Target, a Spo0A C-terminal domain-containing protein from an unclassified Anaerotruncus: MTTVESQIYEFLRKGGKEFKALSCAIMVMERLLFEEKKSIYDIQVTKDIYPEVVKLMGGGPASVTRNIARAARKCWKSQEAQIREKVIGEPCEDMHAPRDLILYLAVYAHFGIPYYEAIRKFPGDFG

Starting binder, a nanobody numbered sequentially along its chain: QVQLQESGGGLVQAGGSLRLSCAASGRTSIIYAMGWFRQAPGKEREFVAAIKIFVSKTYDADSVKGRFAISRDNAKNTVYLQMNSLKPEDTAVYYCAAQGPIGYPGKLEDYDYWGQGTQVTVSS

Modelled complex:
């Protein structure tokens, strides 16, 4: 168990309902990529992820979408979790969409190493 | 709401083997990982082994590495702990636990659902 990995999960677990929605999305993404072996290019969050999050948590698609977006922005900006440095493995000033963060965290959860290191070390696992 | 039921505990001589089972029921789709923890009298509950349910990635404590193996059934509702080369110091109550939708599989504080425990006693 790494201290860095433990700190990231603690951050995600301490958040409220919006972080639970993000955490469900991360779990669904990991399942799609590594159990179902889907290509990252074939995964659409609104088609493949958010409906499953609604099934897991209840609520509506609009609420889930809004909660995930808010949680993703908070994760991106968090100095406590340092998600950009610890999870991505490269400097990145902008988060373009919640999908990117969900992808980065799912890959980090699976391999325990930053996203760009994982895609370089295990290219065959990404479809 | 997830319920966990352990089975397979008992008394065994040192060097022997046991296989624990843990069946999950209820809203099992939320489960990210399942694992085993143990608590000997007068000691804190400690991590033994865990498995991510849908990718079969396993985690073992150093104290049981090479002797214990965790696995899951095809339906992903049951996990097993195969315990080989048992020692008297493995004597404890073994608790099944589950976490979801996120958590570190080796961290006790990240587990949300717990079984009642099953006693394992290893005699000299």
């Amino acid at each position: 168990m790494t201290t860095v990995e433990s700190q990231i999960y603690e951050f995600l677990r301490k958040g409220g309902k919006e972080f639970k929605a993000l955490s469900c999305a991360i779990m669904v993404m990991e399942r799609l990529l590594f159990e179902e072996k889907k290509s990252i290019y074939d995964i659409q969050v609104t088609k493949d992820i958010y409906p499953e999050v609604v099934k897991l948590m209840g609520g509506g698609p609009a609420s889930v979408t809004r909660n995930i977006a808010r949680a993703a922005r908070k994760c991106w900006k968090s100095q406590e979790a340092q998600i950009r440095e610890k999870v991505i493995g490269e400097p990145c000033e902008d988060m373009h969409a919640p999908r990117d963060l969900i992808l980065y965290l799912a890959v980090y959860a699976h391999f325990g190493i930053p996203y760009y290191e994982a895609i370089r070390k295990f290219p065959g696992d990404f479809g | 709401q997830v319920q966990l039921q352990e089975s397979g505990g008992g008394l065994v001589q040192a060097g022997g083997s046991l296989r624990l089972s843990c069946a999950a029921s209820g809203r099992t789709s939320i489960i990210y990982a399942m694992g085993w923890f143990r608590q000997a009298p007068g000691k804190e509950r400690e991590f033994v082994a865990a498995i991510k349910i849908f990718v079969s990635k396993t985690y073992d404590a150093d104290s049981v590495k090479g002797r214990f193996a965790i696995s899951r059934d095809n339906a992903k509702n049951t996990v097993y702990l195969q315990m080989n080369s048992l020692k008297p110091e493995d004597t404890a109550v073994y608790y099944c636990a589950a976490q979801g939708p996120i958590g570190y599989p080796g961290k006790l504080e990240d587990y949300d659902y717990w079984g009642q425990g099953t006693q394992v006693t290893v005699s000299s």

The site lay on the target's helices. The binder's CDR3 loop met target Tyr9, Leu12, Arg13 and Ser23, while CDR1 and CDR2 lay against target Met27, Glu30, Arg31, Glu35, Leu56 and His110. Each variant carried a binder mutation and was compared with the baseline, the best design up to that point. All structures and binding outcomes were computed, and none was measured.

In the computational screen, Ile102Leu was predicted to weaken binding greatly. This CDR3 isoleucine had rested against target Tyr9, Leu12 and Ser23, with a backbone hydrogen bond to target Arg13. Leucine kept the packing and added target Ile26, but lost that bond. Moving the side-chain branch outward may have displaced the backbone in this version of the loop.

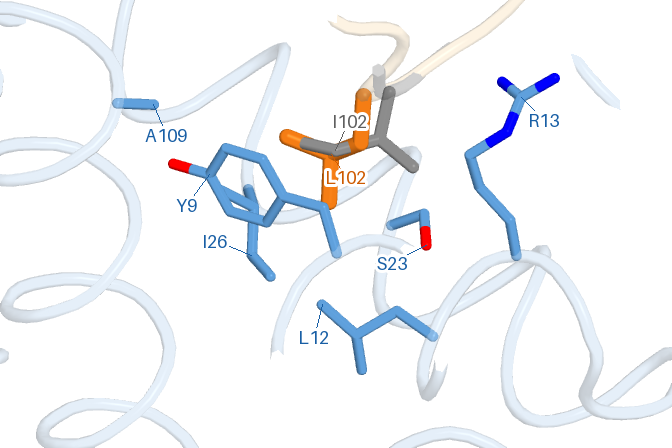
Ile102Leu near target Tyr9, Leu12, Arg13 and Ile26, with the old side chain gray, the new one orange and target residues blue. Each close-up shows one of several predicted models, with close polar atoms joined by dashes; the text counts only contacts that most of the models share.

Next came Gly103Met, which hurt predicted binding badly. The CDR3 glycine had only grazed target Tyr9 and Arg13, whereas methionine reached target Tyr9, Leu12, Ile26 and Ala109. However, the binder moved, and hydrogen bonds from its Tyr32 to target Glu30 and from its Lys52 to the target Ala109 backbone disappeared. The added bulk apparently fitted only at the expense of polar contacts elsewhere.

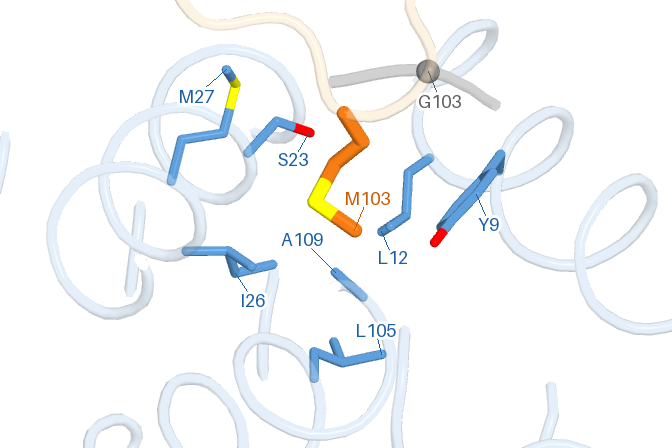
Gly103Met with target Tyr9, Leu12, Ile26 and Ala109.

According to the model, Ile30Val probably impaired recognition of the target severely. The isoleucine, in CDR1, had leaned on target Leu56. The variant could not be placed reliably on the target, so there were no new contacts to explain why losing a methyl group cost so much.

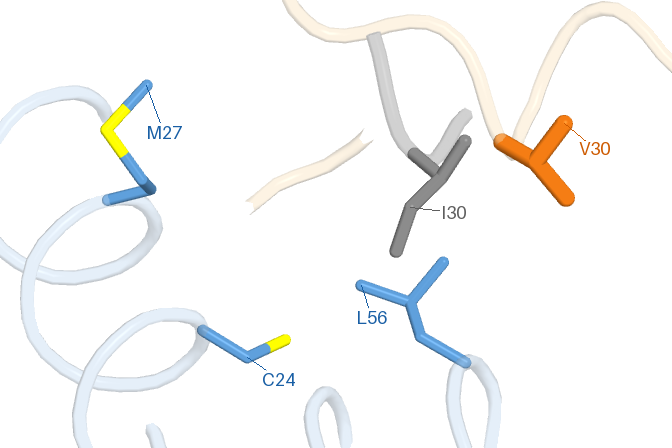
Ile30Val with target Cys24, Met27 and Leu56.

Between Pro101Ala and the baseline, the predicted advantage went to the variant. The CDR3 proline had touched target Lys20, Ser23, Cys24 and Met27. Alanine instead lay against target Arg13 and hydrogen-bonded to it through the backbone. In CDR1, binder Arg27 and Ser29 gained hydrogen bonds to the backbones of target Met57 and Leu56, respectively, although the salt bridge from framework Lys76 to target Glu35 was lost. Removing proline's rigid ring plausibly let the loop settle closer to target Arg13. Pro101Ala was carried forward.

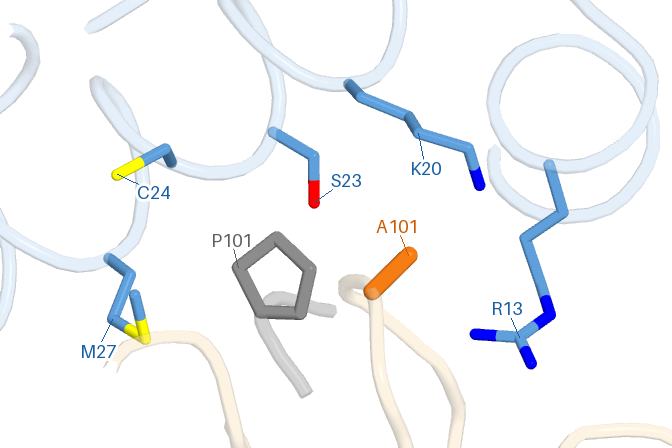
Pro101Ala with target Arg13, Lys20, Ser23, Cys24 and Met27.

Introduced into this new baseline, Ile102Leu left the predicted affinity essentially conserved. Leucine gave up target Leu12 but kept target Tyr9, Ser23 and Ile26, and this time the backbone bond to target Arg13 survived. Binder Asp110 lost its salt bridge to that arginine without evident cost. Alanine next door may have allowed the loop to accommodate a shape that it could not accept beside proline. The baseline kept isoleucine.

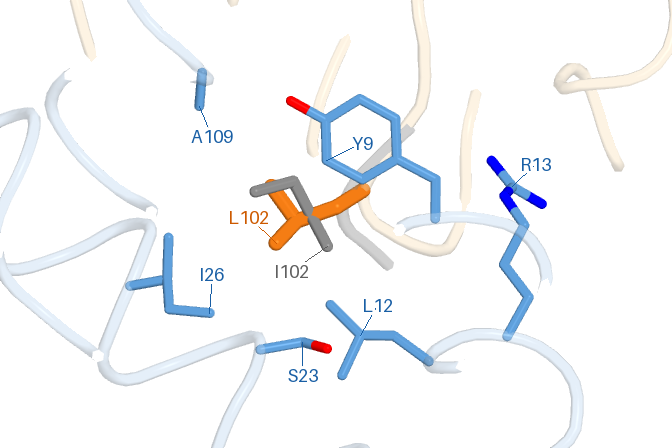
Ile102Leu with target Tyr9, Leu12, Arg13, Ser23 and Ile26.

Asp110Gly was predicted to weaken binding sharply. The CDR3 aspartate had held target Arg13 through packing, a backbone hydrogen bond and a salt bridge, while glycine hardly reached it. The CDR1 bonds to target Leu56 and Met57 also vanished. Since the preceding variant had tolerated losing the salt bridge, the damage more likely came from the wider loss of grip, perhaps compounded by glycine's flexibility.

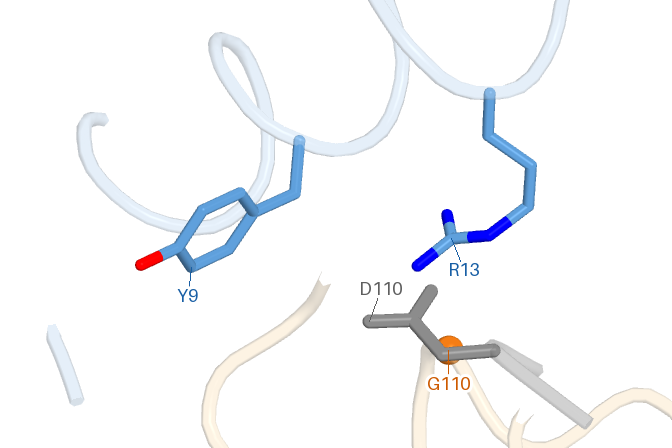
Asp110Gly with target Tyr9 and Arg13.

Consider Val55Pro, which did serious harm to predicted binding. The valine, in CDR2, had sat against target Glu30, and no dependable arrangement of the complex emerged after the mutation. Proline restricts backbone angles and lacks an amide hydrogen, so it may have distorted the loop, although no contacts were available to confirm this.

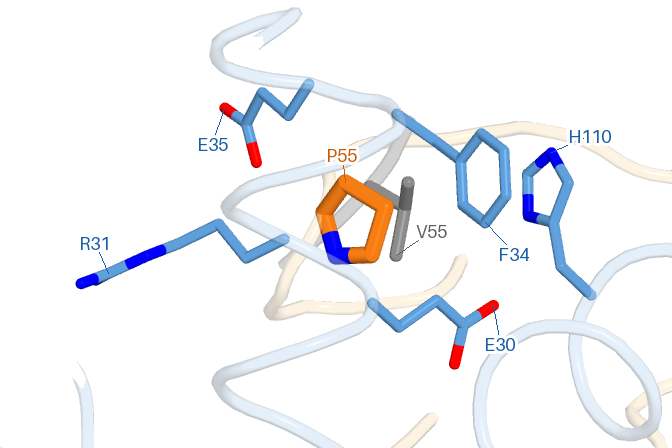
Val55Pro with target Glu30, Arg31, Phe34, Glu35 and His110.

In the model, Ile30Val on the Ala101 baseline probably left recognition intact. Isoleucine now only brushed target Met27, Leu56 and Met57, and valine made contact with target Leu56. With binder Arg27 and Ser29 holding this edge in the baseline, position 30 may have mattered less than it had in the starting design. The mutation was not kept.

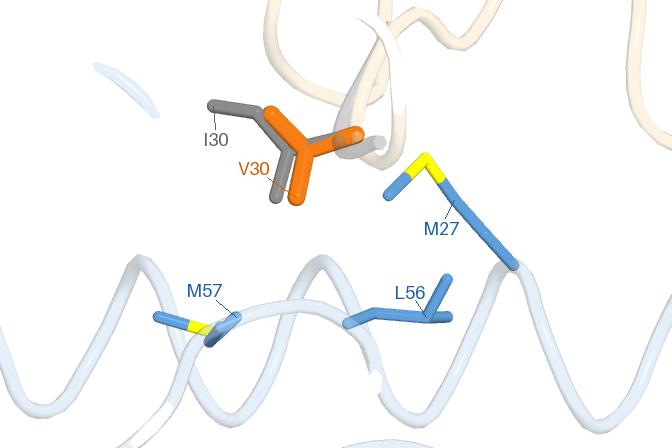
Ile30Val with target Met27, Leu56 and Met57.

Tyr32Lys against the baseline gave a large predicted advantage to the baseline. The CDR1 tyrosine had lain against target Met27 and hydrogen-bonded to target Glu30. Lysine kept the methionine contact but, despite its positive charge, formed no salt bridge with the glutamate. The binder changed position and lost its CDR1 bonds to target Leu56 and Met57. A flexible chain was apparently a poor substitute for a ring that held a hydroxyl in place.

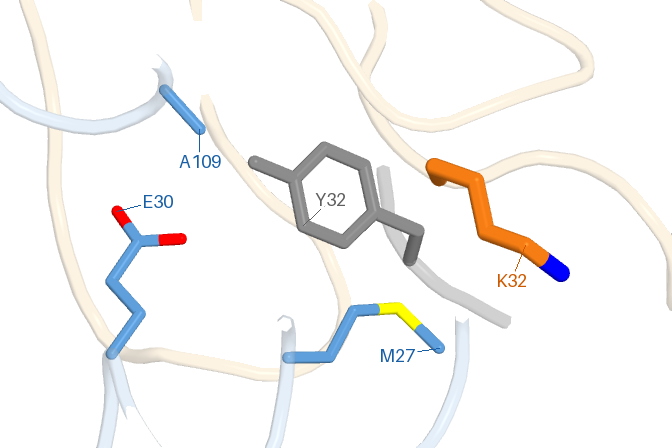
Tyr32Lys with target Met27, Glu30 and Ala109.

Placed in the binder, Ile102Ala gave a heavily compromised predicted affinity. Alanine still touched target Ser23 and Ile26, but no longer target Tyr9 or Leu12, and its backbone bonded to target Ser23 instead of Arg13. The CDR1 bonds to target Leu56 and Met57 were lost as well. A methyl group was probably too small to span this largely nonpolar patch.

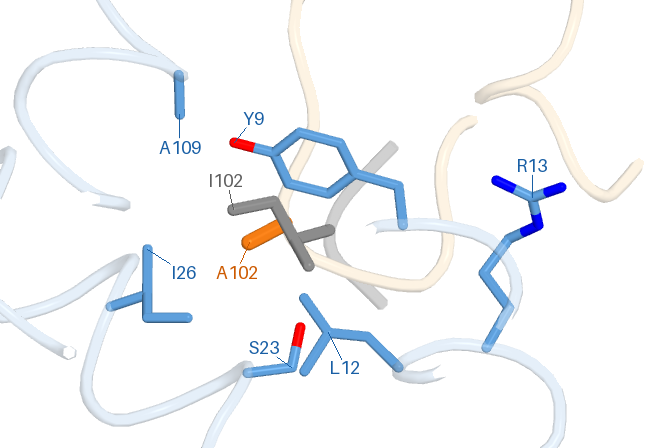
Ile102Ala with target Tyr9, Leu12, Arg13, Ser23 and Ile26.

The screen predicted that Ile102Thr would weaken binding. Like alanine, threonine kept target Ser23 and Ile26, lost target Tyr9 and Leu12, and exchanged the backbone bond to target Arg13 for one to Ser23. The binder also sat differently on the target. Threonine branches at the beta carbon just as isoleucine does, so branching alone seemed insufficient. Its smaller size or its polar hydroxyl could have been responsible.

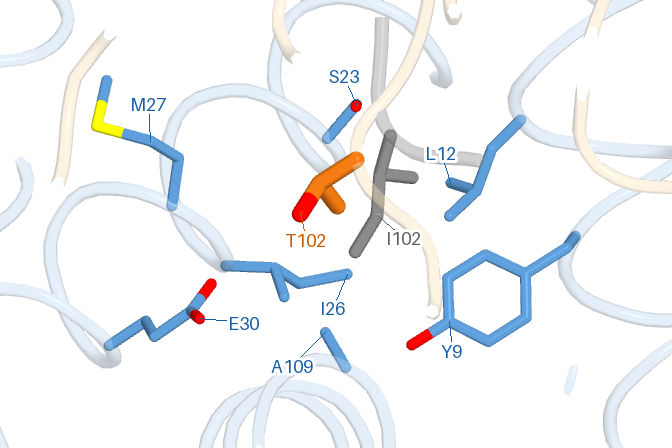
Ile102Thr with target Tyr9, Leu12, Ser23 and Ile26.

Then there was Ile102Val, which helped predicted binding. Valine left target Leu12 but contacted target Tyr9, Ile26 and Met27, and its backbone hydrogen-bonded to both target Arg13 and Ser23. Binder Tyr32 gained packing against target Glu30, while binder Tyr104 lost contacts with target Thr3 and Ser6. Valine is nearly threonine's shape, with a methyl for the hydroxyl, which suggested that polarity had been threonine's problem. It appeared large enough to reach the target's tyrosine, yet compact enough to permit both backbone bonds. Ile102Val joined Pro101Ala in the baseline.

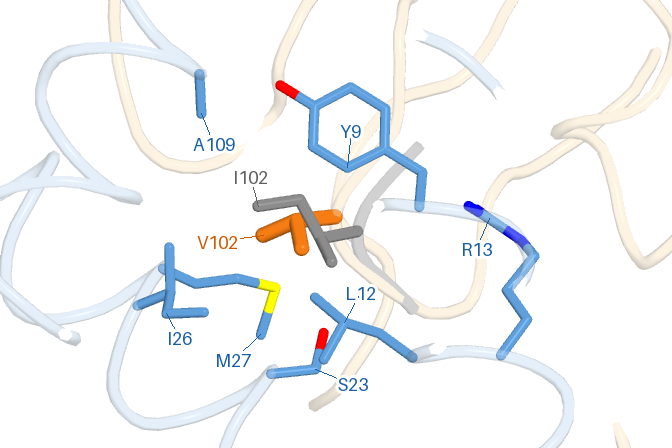
Ile102Val with target Tyr9, Arg13, Ser23, Ile26 and Met27.

By the model's estimate, Tyr32His probably impaired recognition to a large degree. Histidine stayed against target Met27 but lost both the packing and the hydrogen bond that tyrosine had made with target Glu30. Binder Ser29 also let go of target Leu56. Together with the lysine result, this implied that the methionine contact was not enough, and that tyrosine's reach to the glutamate mattered.

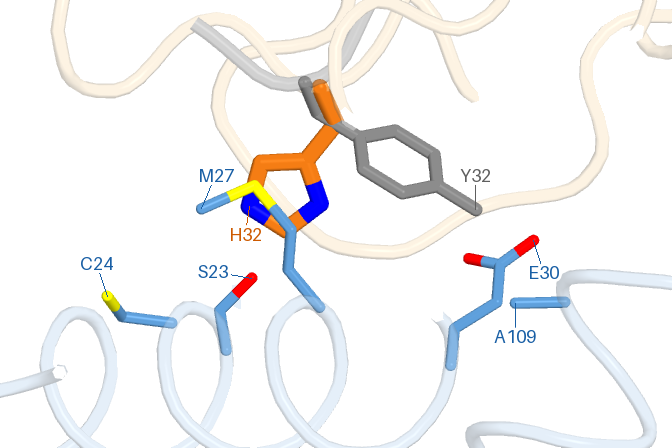
Tyr32His with target Met27, Glu30 and Ala109.

Glu109Asp and the baseline came out roughly tied in predicted binding. This CDR3 glutamate had no lasting contact with the target, and aspartate only skimmed target Arg13. Shortening a peripheral side chain while preserving its charge presumably disturbed little, and glutamate was retained.

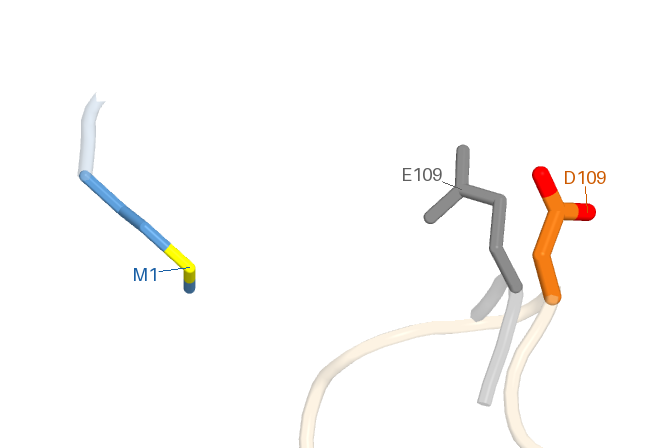
Glu109Asp with target Met1.

Once in the binder, Arg27Leu gave a reduced predicted affinity. By now the CDR1 arginine made only glancing contact with target Met57, and leucine made no consistent contact at all. Yet binder Ser29 lost its hold on target Leu56, and binder Tyr32 hydrogen-bonded to the backbone of target Cys24 instead of to Glu30. The effect seemed indirect, with arginine perhaps helping to position the rest of CDR1.

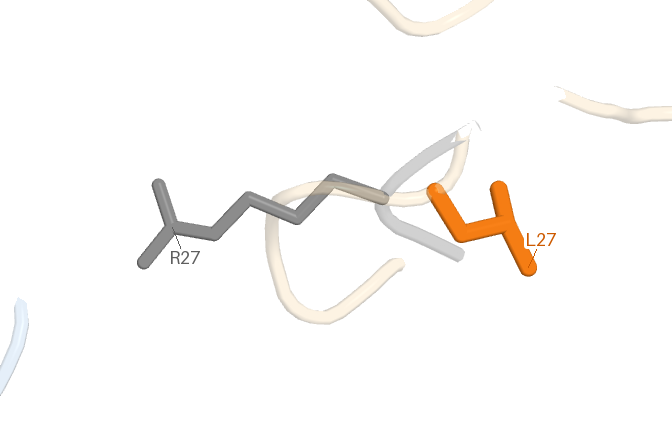
Arg27Leu, with the old binder laid onto the new pose and no target residue close enough to be drawn.

In the screen, Phe54Met was predicted to leave binding about unchanged. At this CDR2 position, methionine touched the same target residues as phenylalanine: Met27, Arg31 and Leu56. The surface apparently accepted a sizeable nonpolar side chain without requiring an aromatic ring. Phenylalanine remained in the baseline.

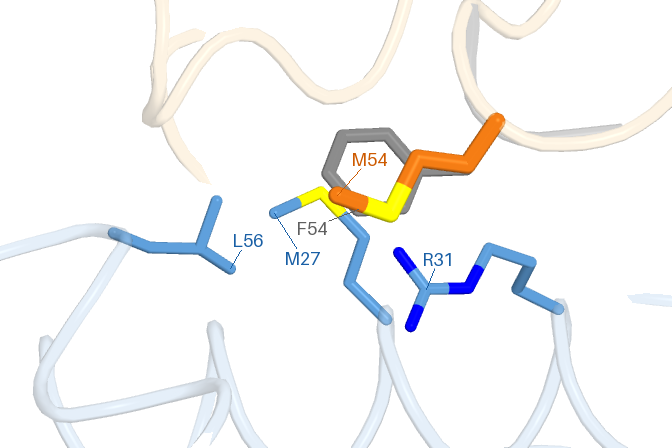
Phe54Met with target Met27, Arg31 and Leu56.

Turning to Glu109Lys, the mutation made no appreciable difference to predicted binding. Where glutamate had lacked a steady partner, lysine formed a salt bridge with target Glu10, and binder Tyr104 regained its contacts with target Thr3 and Ser6. Salt bridges at an interface's rim often yield little because they compete with water, which may explain the result. The mutation was not adopted.

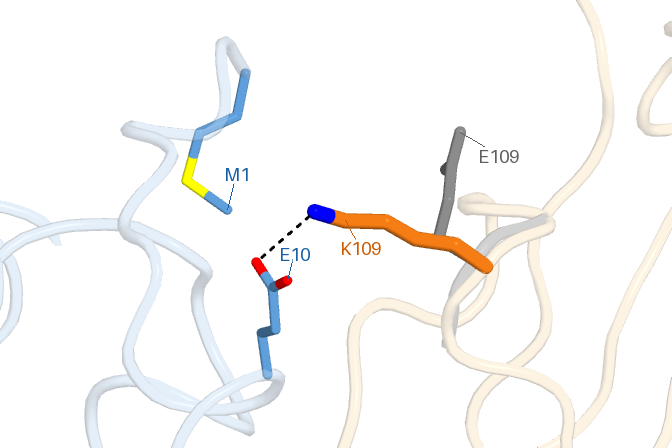
Glu109Lys with target Met1 and Glu10.

The best design was therefore Pro101Ala/Ile102Val. It had a confidently modelled interface and was predicted to bind far better than the starting nanobody.

Its sequence was: QVQLQESGGGLVQAGGSLRLSCAASGRTSIIYAMGWFRQAPGKEREFVAAIKIFVSKTYDADSVKGRFAISRDNAKNTVYLQMNSLKPEDTAVYYCAAQGAVGYPGKLEDYDYWGQGTQVTVSS

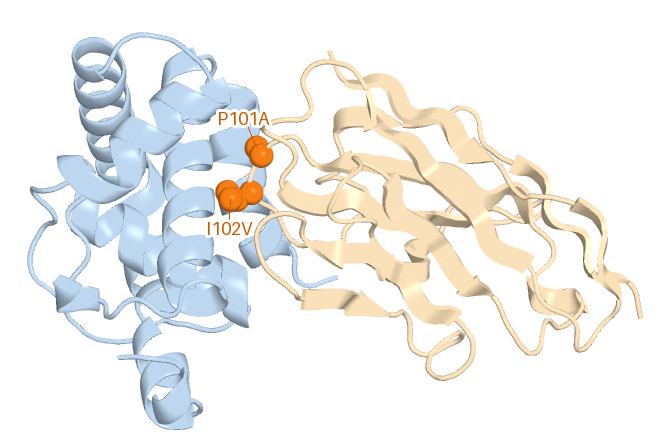
The whole final complex, with the target pale blue, the binder pale orange and the side chains that differ from the start as orange spheres.

For this target, the predictions favored a CDR3 whose backbone could approach target Arg13. That meant alanine rather than proline at binder position 101, and a medium-sized aliphatic residue at 102, preferably valine, against target Tyr9, Ile26 and Met27. Every variant at 102 that lost the backbone bond to target Arg13 fared worse. Glycine was preferred to methionine at 103, and binder Asp110 and Asp112 completed the hold on the arginine.

Across the rest of the site, the predictions favored tyrosine at binder position 32, bridging target Met27 and Glu30, with binder Lys52 pairing with the same glutamate. They also favored keeping binder Arg27, the bond from binder Ser29 to the target Leu56 backbone, and a large nonpolar side chain at 54. Binder position 109 tolerated either charge. The changes to avoid were lysine or histidine at 32, proline at 55, alanine or threonine at 102, glycine at 110, and added bulk that gained local contacts while pulling the other loops from their hydrogen bonds.